Q: What surface of the target does the binder cover?

A: A helical stretch, an exposed strand and the adjoining loops of a TonB C-terminal domain-containing protein from Alistipes. The structures are predictions, and every effect on binding is computed from them, not measured.

Q: The target sequence is: MKEDLPFVSAETLPRFQGQDLNGFRKWVQERIAPSKIVPGSGIPGRVVVSFVIDTTGRLTQIRILQSPDRSLSDEVVRVLKQSPRWEPGRQFDRKVPVKFCIPVDFRQRQQPTKQDRNRD

The starting binder, a nanobody, is: EVQLVESGGGQVETGGSLRLSCQASGSTSSIFFMAWFRQRPGKEREFVATIRISTGSTTYGSSVKGRFTISRDNAKSTVYLQMNSLKPEDTAVYYCYAYAEDYFSWGQGTQVTVSS

Structure prediction before any mutation:
Amino acid sequence: MKEDLPFVSAETLPRFQGQDLNGFRKWVQERIAPSKIVPGSGIPGRVVVSFVIDTTGRLTQIRILQSPDRSLSDEVVRVLKQSPRWEPGRQFDRKVPVKFCIPVDFRQRQQPTKQDRNRD
Amino acid sequence: EVQLVESGGGQVETGGSLRLSCQASGSTSSIFFMAWFRQRPGKEREFVATIRISTGSTTYGSSVKGRFTISRDNAKSTVYLQMNSLKPEDTAVYYCYAYAEDYFSWGQGTQVTVSS
């Protein structure tokens, strides 16, 4: 059977350029190309994507779990495919594949409410 | 959050120039890129130009490359669109766009009209 199932947690998690998963999420957001986004369908929302960091540090097995719009999720996939190698995860000093799930948000700007502005 | 205020639209003859401005305010340190889009009459909104705040790197739509220039001030809170050699087909509402951590913002748009 399959013995390449990734860990969902590990003693030492993969690290992205010395950073944790939130650092990688920001690296992804910084690289979103506006030219690939369809502005007329700029539906606010969240792309949820999973991927595996394998034992060699490659980002693999990209899957879109949730998307408000295909143009957004296609762009997220494009950016993920540009990931440099990570430091792989470890369990008992063995390199193990680790699965991550991250959100990449495209929320529309919110206006402050009168209550927010007047609260002391 | 980020608020965007556009200015500089107006009417100009073919071959003329205009400079659009977009001032960002609020949580501007979290902005990853700012961009200009436009909506021509009867068309969907389309990409015009973008600038990445961290690097200053720019990208342009094919219909405006060589004629339009996006730039920013030193504080990275205002971006400009210098539009040269304007054509009637550049007539559109131009929108400023910002993508920051976790959200995006649109400006209200500014009309550019290029007469023949």

Numbering runs sequentially along each chain, not by an antibody scheme. The first trial edits the binder's Phe32 to Ile in CDR1, where the ring rests on the target's Gln29 and Glu30. How would binding shift?

A: It would likely weaken. No reliable pose emerges, but a branched side chain may cover this helix surface less well than a flat ring.

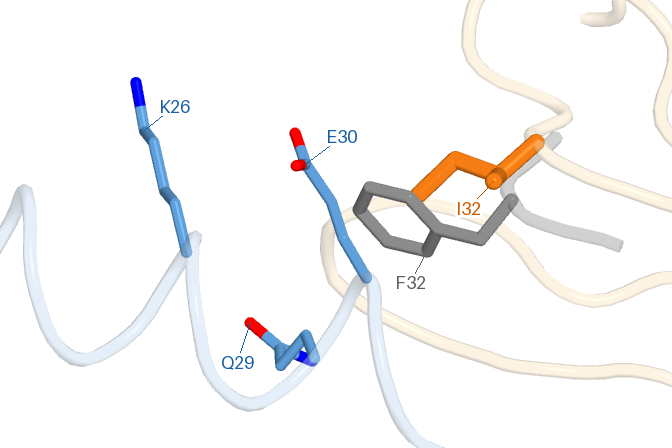
Phe32 to Ile beside target Lys26, Gln29 and Glu30, with the old side chain gray, the new one orange and target residues blue. The close-ups each come from a single predicted structure, whose polar contacts are dashed; a bond that most other predictions lack is treated as absent in the text.

Q: In CDR3, Phe104 lies against the target's Pro44, Phe106, Arg107 and Gln108, and pairs backbones with its Arg107 and Arg109. Is Phe104 to Tyr predicted to bind more strongly?

A: No, it appears to bind more weakly, and its placement is uncertain. The added hydroxyl may suit a partly nonpolar site poorly.

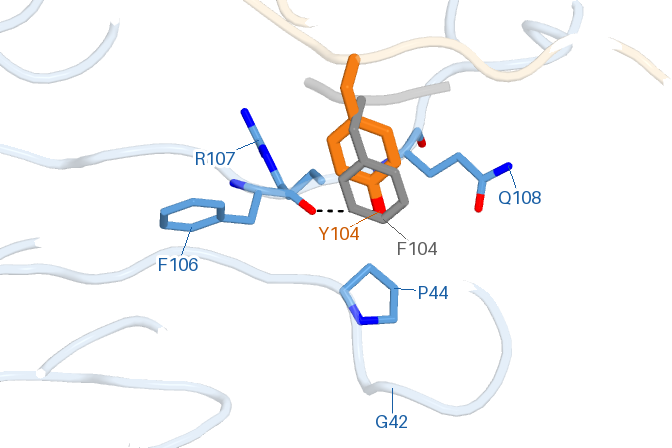
Phe104 to Tyr near target Pro44, Phe106, Arg107 and Gln108.

Q: Next, Phe104 to Tyr comes with Phe32 to Tyr, Phe33 to Tyr and Asp102 to Glu. Phe33 touches the target's Ile32 and Pro34. Asp102 forms a salt bridge with target Arg25 and hydrogen bonds with Gln29 and the Arg107 backbone, but sits near the like-charged Asp105. Is this an upgrade?

A: No, it's a predicted downgrade, without a dependable pose. Tyr104 already loses alone, so the other edits cannot be judged.

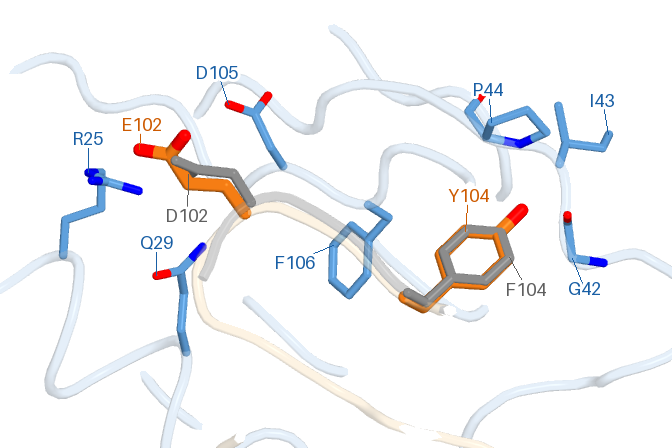
Phe104 to Tyr and Asp102 to Glu, laid onto the earlier pose near target Arg25, Gln29, Asp105 and Phe106.

Q: What if the binder takes on Phe32 to Ile, Phe33 to Leu, Phe104 to Val and Tyr103 to Phe, the last at a residue resting on the target's Arg107?

A: Binding would likely weaken sharply, and the complex is not modelled with confidence. Losing several rings may strip away too much packing, though no single edit can be blamed.

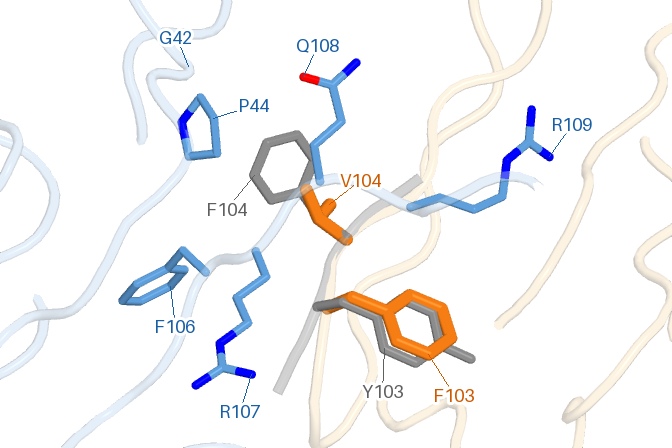
Phe104 to Val and Tyr103 to Phe, laid onto the earlier pose near target Phe106, Arg107 and Arg109.

Q: In CDR2, Arg52 hydrogen bonds to the backbone of the target's Glu30. Is Arg52 to Tyr predicted to bind more strongly?

A: Yes, much more strongly, and it becomes the working design. Tyr52 lies against target Glu30 and hydrogen bonds to the Ile32 backbone. Elsewhere, the binder's Glu1 gains a salt bridge with target Arg109, while Ser54 loses its hydrogen bond to target Glu30 and Glu101 its salt bridge with target Arg25. A rigid ring with a polar tip probably fits the end of the helix better than a flexible, charged chain.

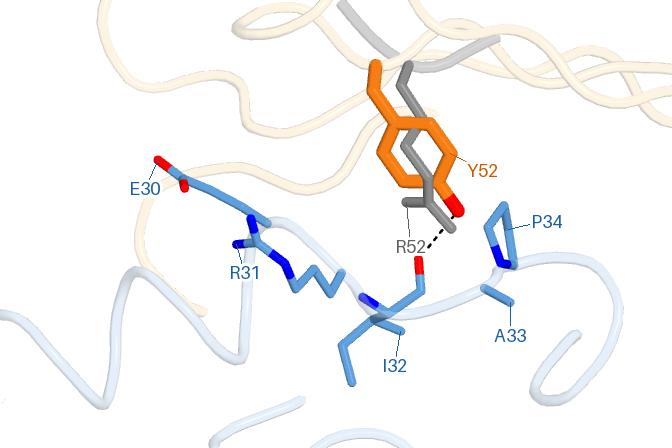
Arg52 to Tyr beside target Glu30, Arg31 and Ile32.

Q: Is Tyr52 to Leu, at that same spot by the target's Glu30 and Ile32, an upgrade?

A: No, it's a large predicted downgrade, with no trustworthy pose. Leucine lacks the ring and the hydroxyl, and either could matter.

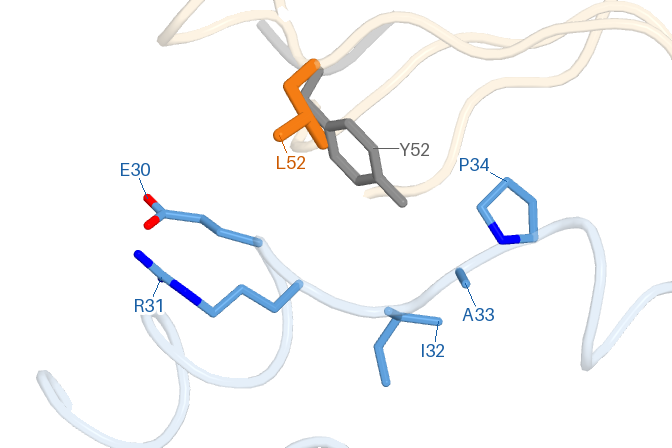
Tyr52 to Leu, laid onto the earlier pose near target Glu30, Arg31 and Ile32.

Q: The next trial combines Ser27 to Ala, Phe33 to Tyr, Tyr99 to Phe and Phe104 to Trp. Ser27 has no lasting contact, and Phe33 and Phe104 sit by the target's Pro34 and Phe106, respectively. Tyr99, in CDR3, packs against target Gln29 and Phe106 and hydrogen bonds to Gln29 and the Asp105 backbone. How would binding shift?

A: It would likely fall steeply, and no clear pose forms. The missing hydroxyl at 99 and the extra bulk at 104 are both plausible causes, but neither is isolated.

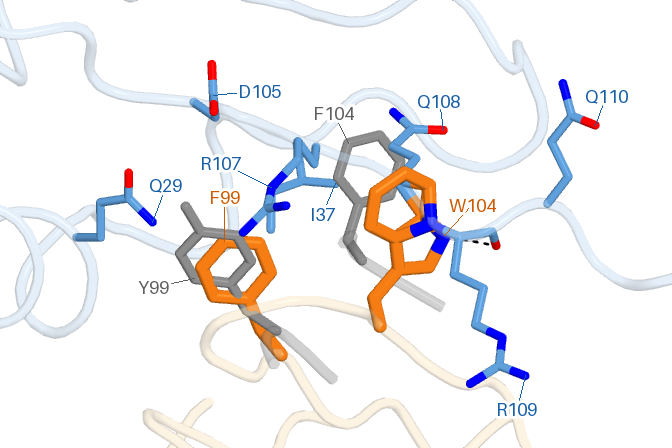
Phe104 to Trp and Tyr99 to Phe near target Gln29, Ile37, Asp105 and Arg107.

Q: In the working design, Tyr103 lies along the target's Arg107, Gln108 and Arg109. Is Tyr103 to Leu predicted to bind more strongly?

A: No, it appears to bind far more weakly. Leu103 touches the same residues, so the contacts don't explain the drop. An aromatic face may simply pair better with arginines.

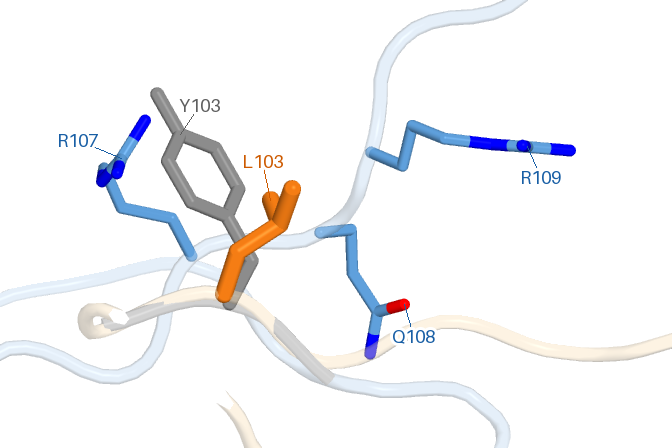
Tyr103 to Leu beside target Arg107, Gln108 and Arg109.

Q: Tyr99 spans from the target's Gln29 to its Asp105 and Phe106. Is Tyr99 to Gly an upgrade?

A: No, it's a large predicted downgrade, leaving the placement in doubt. Glycine removes a side chain linking the target's helix and strand, and may also loosen CDR3.

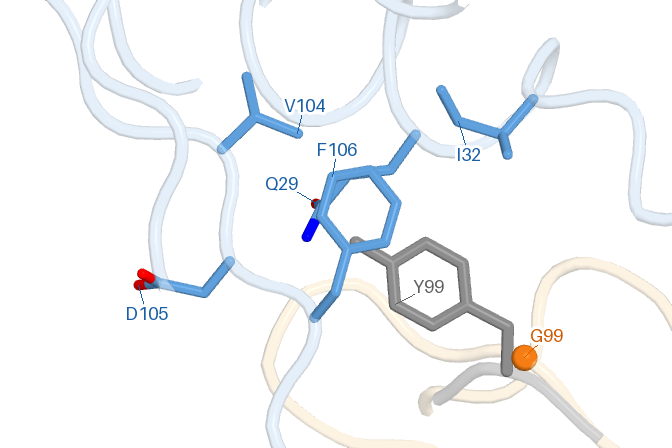
Tyr99 to Gly, laid onto the earlier pose near target Gln29, Ile32, Asp105 and Phe106.

Q: How would binding shift with Tyr103 to Glu, replacing the ring beside the target's Arg107 and Arg109?

A: It would likely weaken greatly. The binder moves to a different pose, where Glu103 has no stable contact. Opposite charge apparently cannot substitute for the ring, which fits the leucine result.

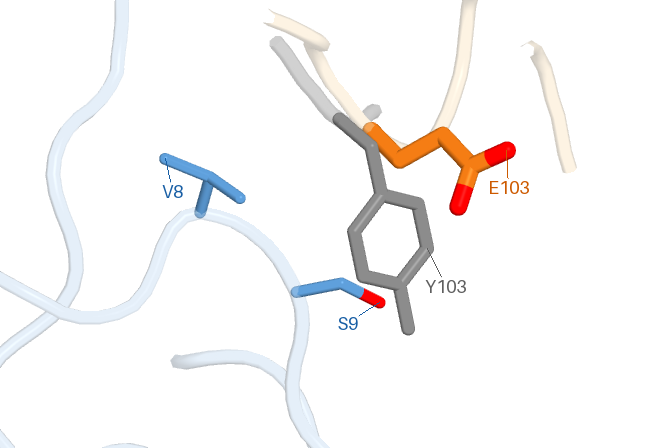
Tyr103 to Glu near target Val8 and Ser9, with the old binder laid onto the new pose.

Q: At the base of CDR3, Tyr97 touches the target's Pro34. Is Tyr97 to Phe predicted to bind more strongly?

A: Yes, it appears to, and the edit joins Tyr52 in the working design. Phe97 keeps the contact with target Pro34 and adds Val38. Dropping the hydroxyl probably suits this nonpolar patch.

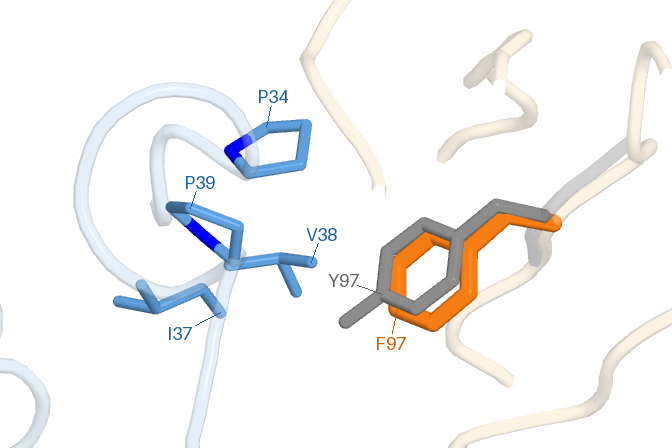
Tyr97 to Phe near target Pro34, Ile37, Val38 and Pro39.

Q: Phe104 now rests on the target's Ile37 and Phe106 and pairs backbones with its Arg107. Is Phe104 to Leu an upgrade?

A: No, it's predicted to be a sideways move, so Phe104 stays. Leu104 keeps those contacts and adds target Gln108. The binder's Ala35 and Phe47 also pick up target Pro34, and Phe97 reaches target Ile37, without net benefit. The site seems to need nonpolar bulk, though not necessarily a ring.

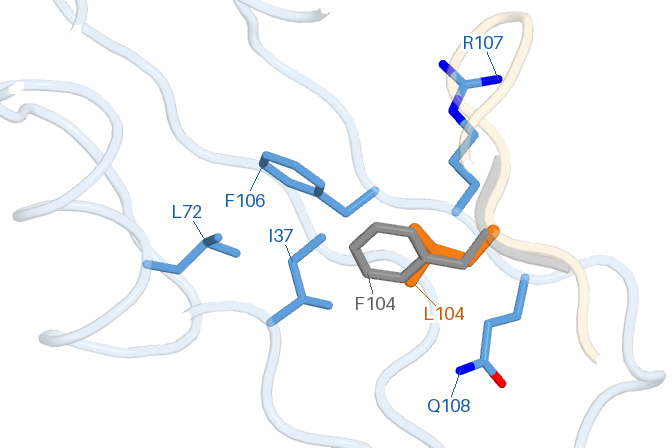
Phe104 to Leu near target Ile37, Phe106, Arg107 and Gln108.

Q: Consider Phe32 to Trp, Thr50 to Val, Tyr103 to Arg and Phe104 to Tyr. Phe32 covers the target's Lys26, Gln29 and Glu30, Thr50 in CDR2 touches its Pro34, Tyr103 its Arg107 and Arg109, and Phe104 its Ile37 and Phe106. How would binding shift?

A: It would likely be much weaker, with no credible pose. Arg103 may be repelled by the target's arginines, and Tyr104 has lost before, but the edits cannot be separated.

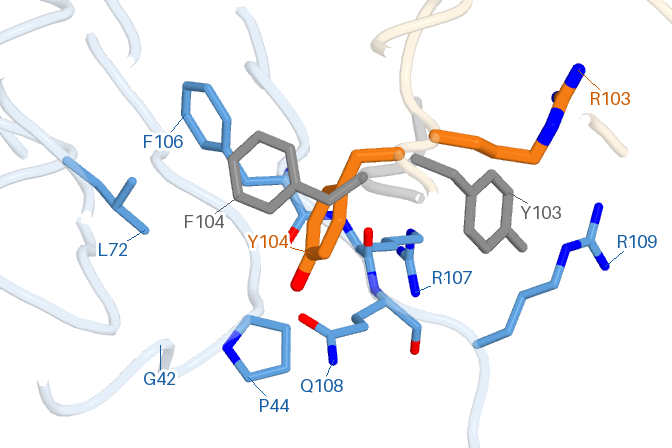
Phe104 to Tyr and Tyr103 to Arg, laid onto the earlier pose near target Phe106, Arg107 and Arg109.

Q: Another trial has Phe32 to His, Thr50 to Val, Tyr52 to Asp and Asp102 to Gln. Phe32 and Tyr52 flank the target's Glu30, Thr50 meets its Pro34, and Asp102 sits among its Arg25, Gln29, Asp105 and Arg107. Is this variant predicted to bind more strongly?

A: No, it appears to bind far more weakly, and its position is unresolved. Asp52 trades a ring for a negative charge near target Glu30, which is one possible cause among several.

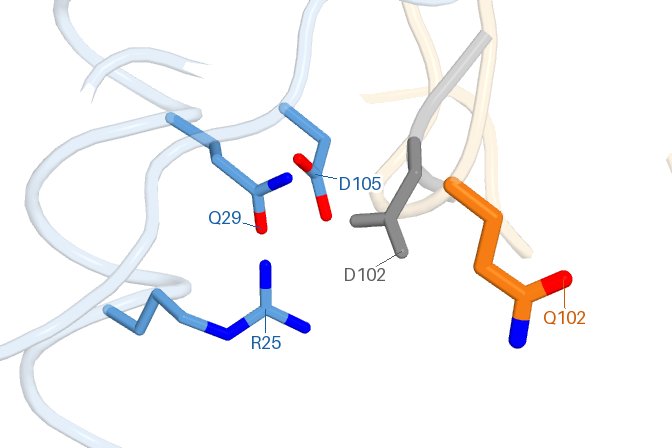
Asp102 to Gln, laid onto the earlier pose near target Arg25, Gln29 and Asp105.

Q: Now take Phe33 to Val, Ile53 to Trp, Asp102 to Asn and Phe104 to Leu. Phe33 contacts the target's Ile32 and Pro34, Ile53 in CDR2 has no regular partner, Asp102 lies between target Arg25 and Asp105, and Phe104 meets target Ile37 and Phe106. Is this an upgrade?

A: Yes, it's a predicted upgrade, and all four edits enter the working design. Val33 keeps only target Pro34, and Trp53 makes no steady contact. Asn102 loses the salt bridge but keeps its hydrogen bonds to target Gln29 and Arg107. Leu104 retains target Phe106 and the backbone pairing.

Elsewhere, Ala35 gains target Pro34 and Tyr99 gains target Ile32, while Tyr52 gains target Arg31 and loses its backbone hydrogen bond, so that bond seems dispensable. Removing the repulsion from target Asp105 may help, but only Leu104 has been tried alone, and it is neutral.

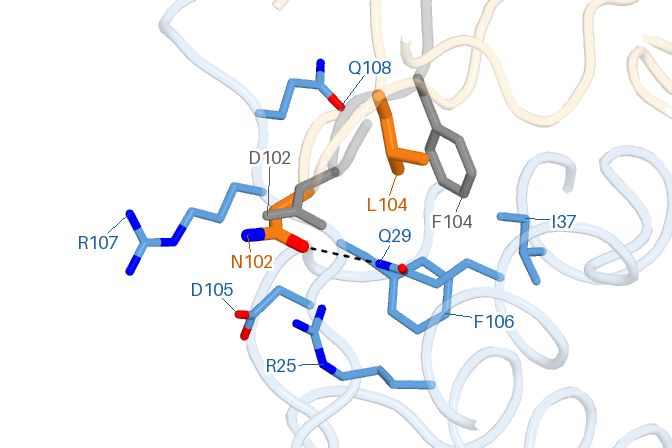
Asp102 to Asn and Phe104 to Leu near target Arg25, Gln29, Asp105 and Phe106.

Q: Phe32 still covers the target's Lys26, Gln29 and Glu30. How would binding shift with Phe32 to Lys?

A: It would likely weaken severely, and no convincing pose remains. Lysine could in principle pair with target Glu30, but it also approaches target Lys26. As with isoleucine, losing the flat ring is the likely problem.

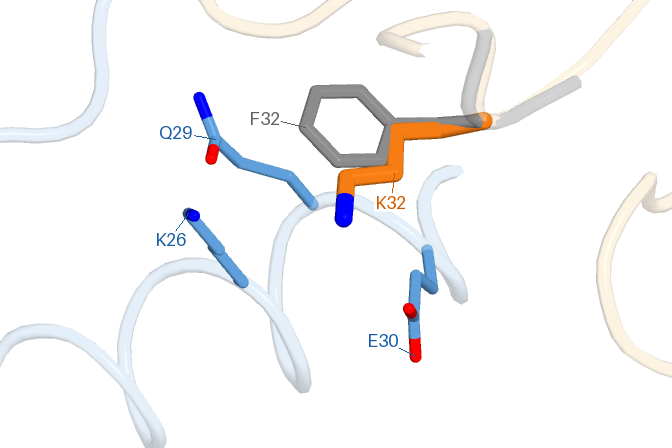
Phe32 to Lys, laid onto the earlier pose near target Lys26, Gln29 and Glu30.

Q: Which design is best overall?

A: The one carrying Phe33 to Val, Arg52 to Tyr, Ile53 to Trp, Tyr97 to Phe, Asp102 to Asn and Phe104 to Leu. It has a confidently modelled interface and is predicted to bind far better than the starting design.

Its sequence is: EVQLVESGGGQVETGGSLRLSCQASGSTSSIFVMAWFRQRPGKEREFVATIYWSTGSTTYGSSVKGRFTISRDNAKSTVYLQMNSLKPEDTAVYYCFAYAENYLSWGQGTQVTVSS

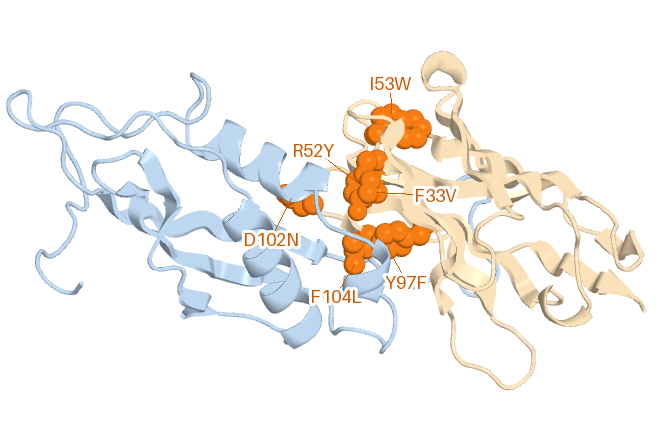
The whole final complex, with the target pale blue, the binder pale orange and side chains that differ from the start as orange spheres.

Q: What does this target want from a binder?

A: The predictions favor aromatic side chains over its polar surfaces: the binder's Phe32 and Tyr52 on the helix around target Glu30, Tyr99 between helix and strand, and Tyr103 against target Arg107 and Arg109. The target's Pro34 and Val38 favor nonpolar partners such as the binder's Phe97.

Along the strand, binder positions 102 and 104 pair backbones with target Arg107. Position 104 accepts Phe or Leu, and the best design has a neutral Asn at 102, though its separate benefit is untested.

The predictions argue against replacing the rings at binder positions 32, 52, 99 and 103 with aliphatic, charged or tiny residues, even where a salt bridge looks available, and against a hydroxyl on the ring at 97 or 104.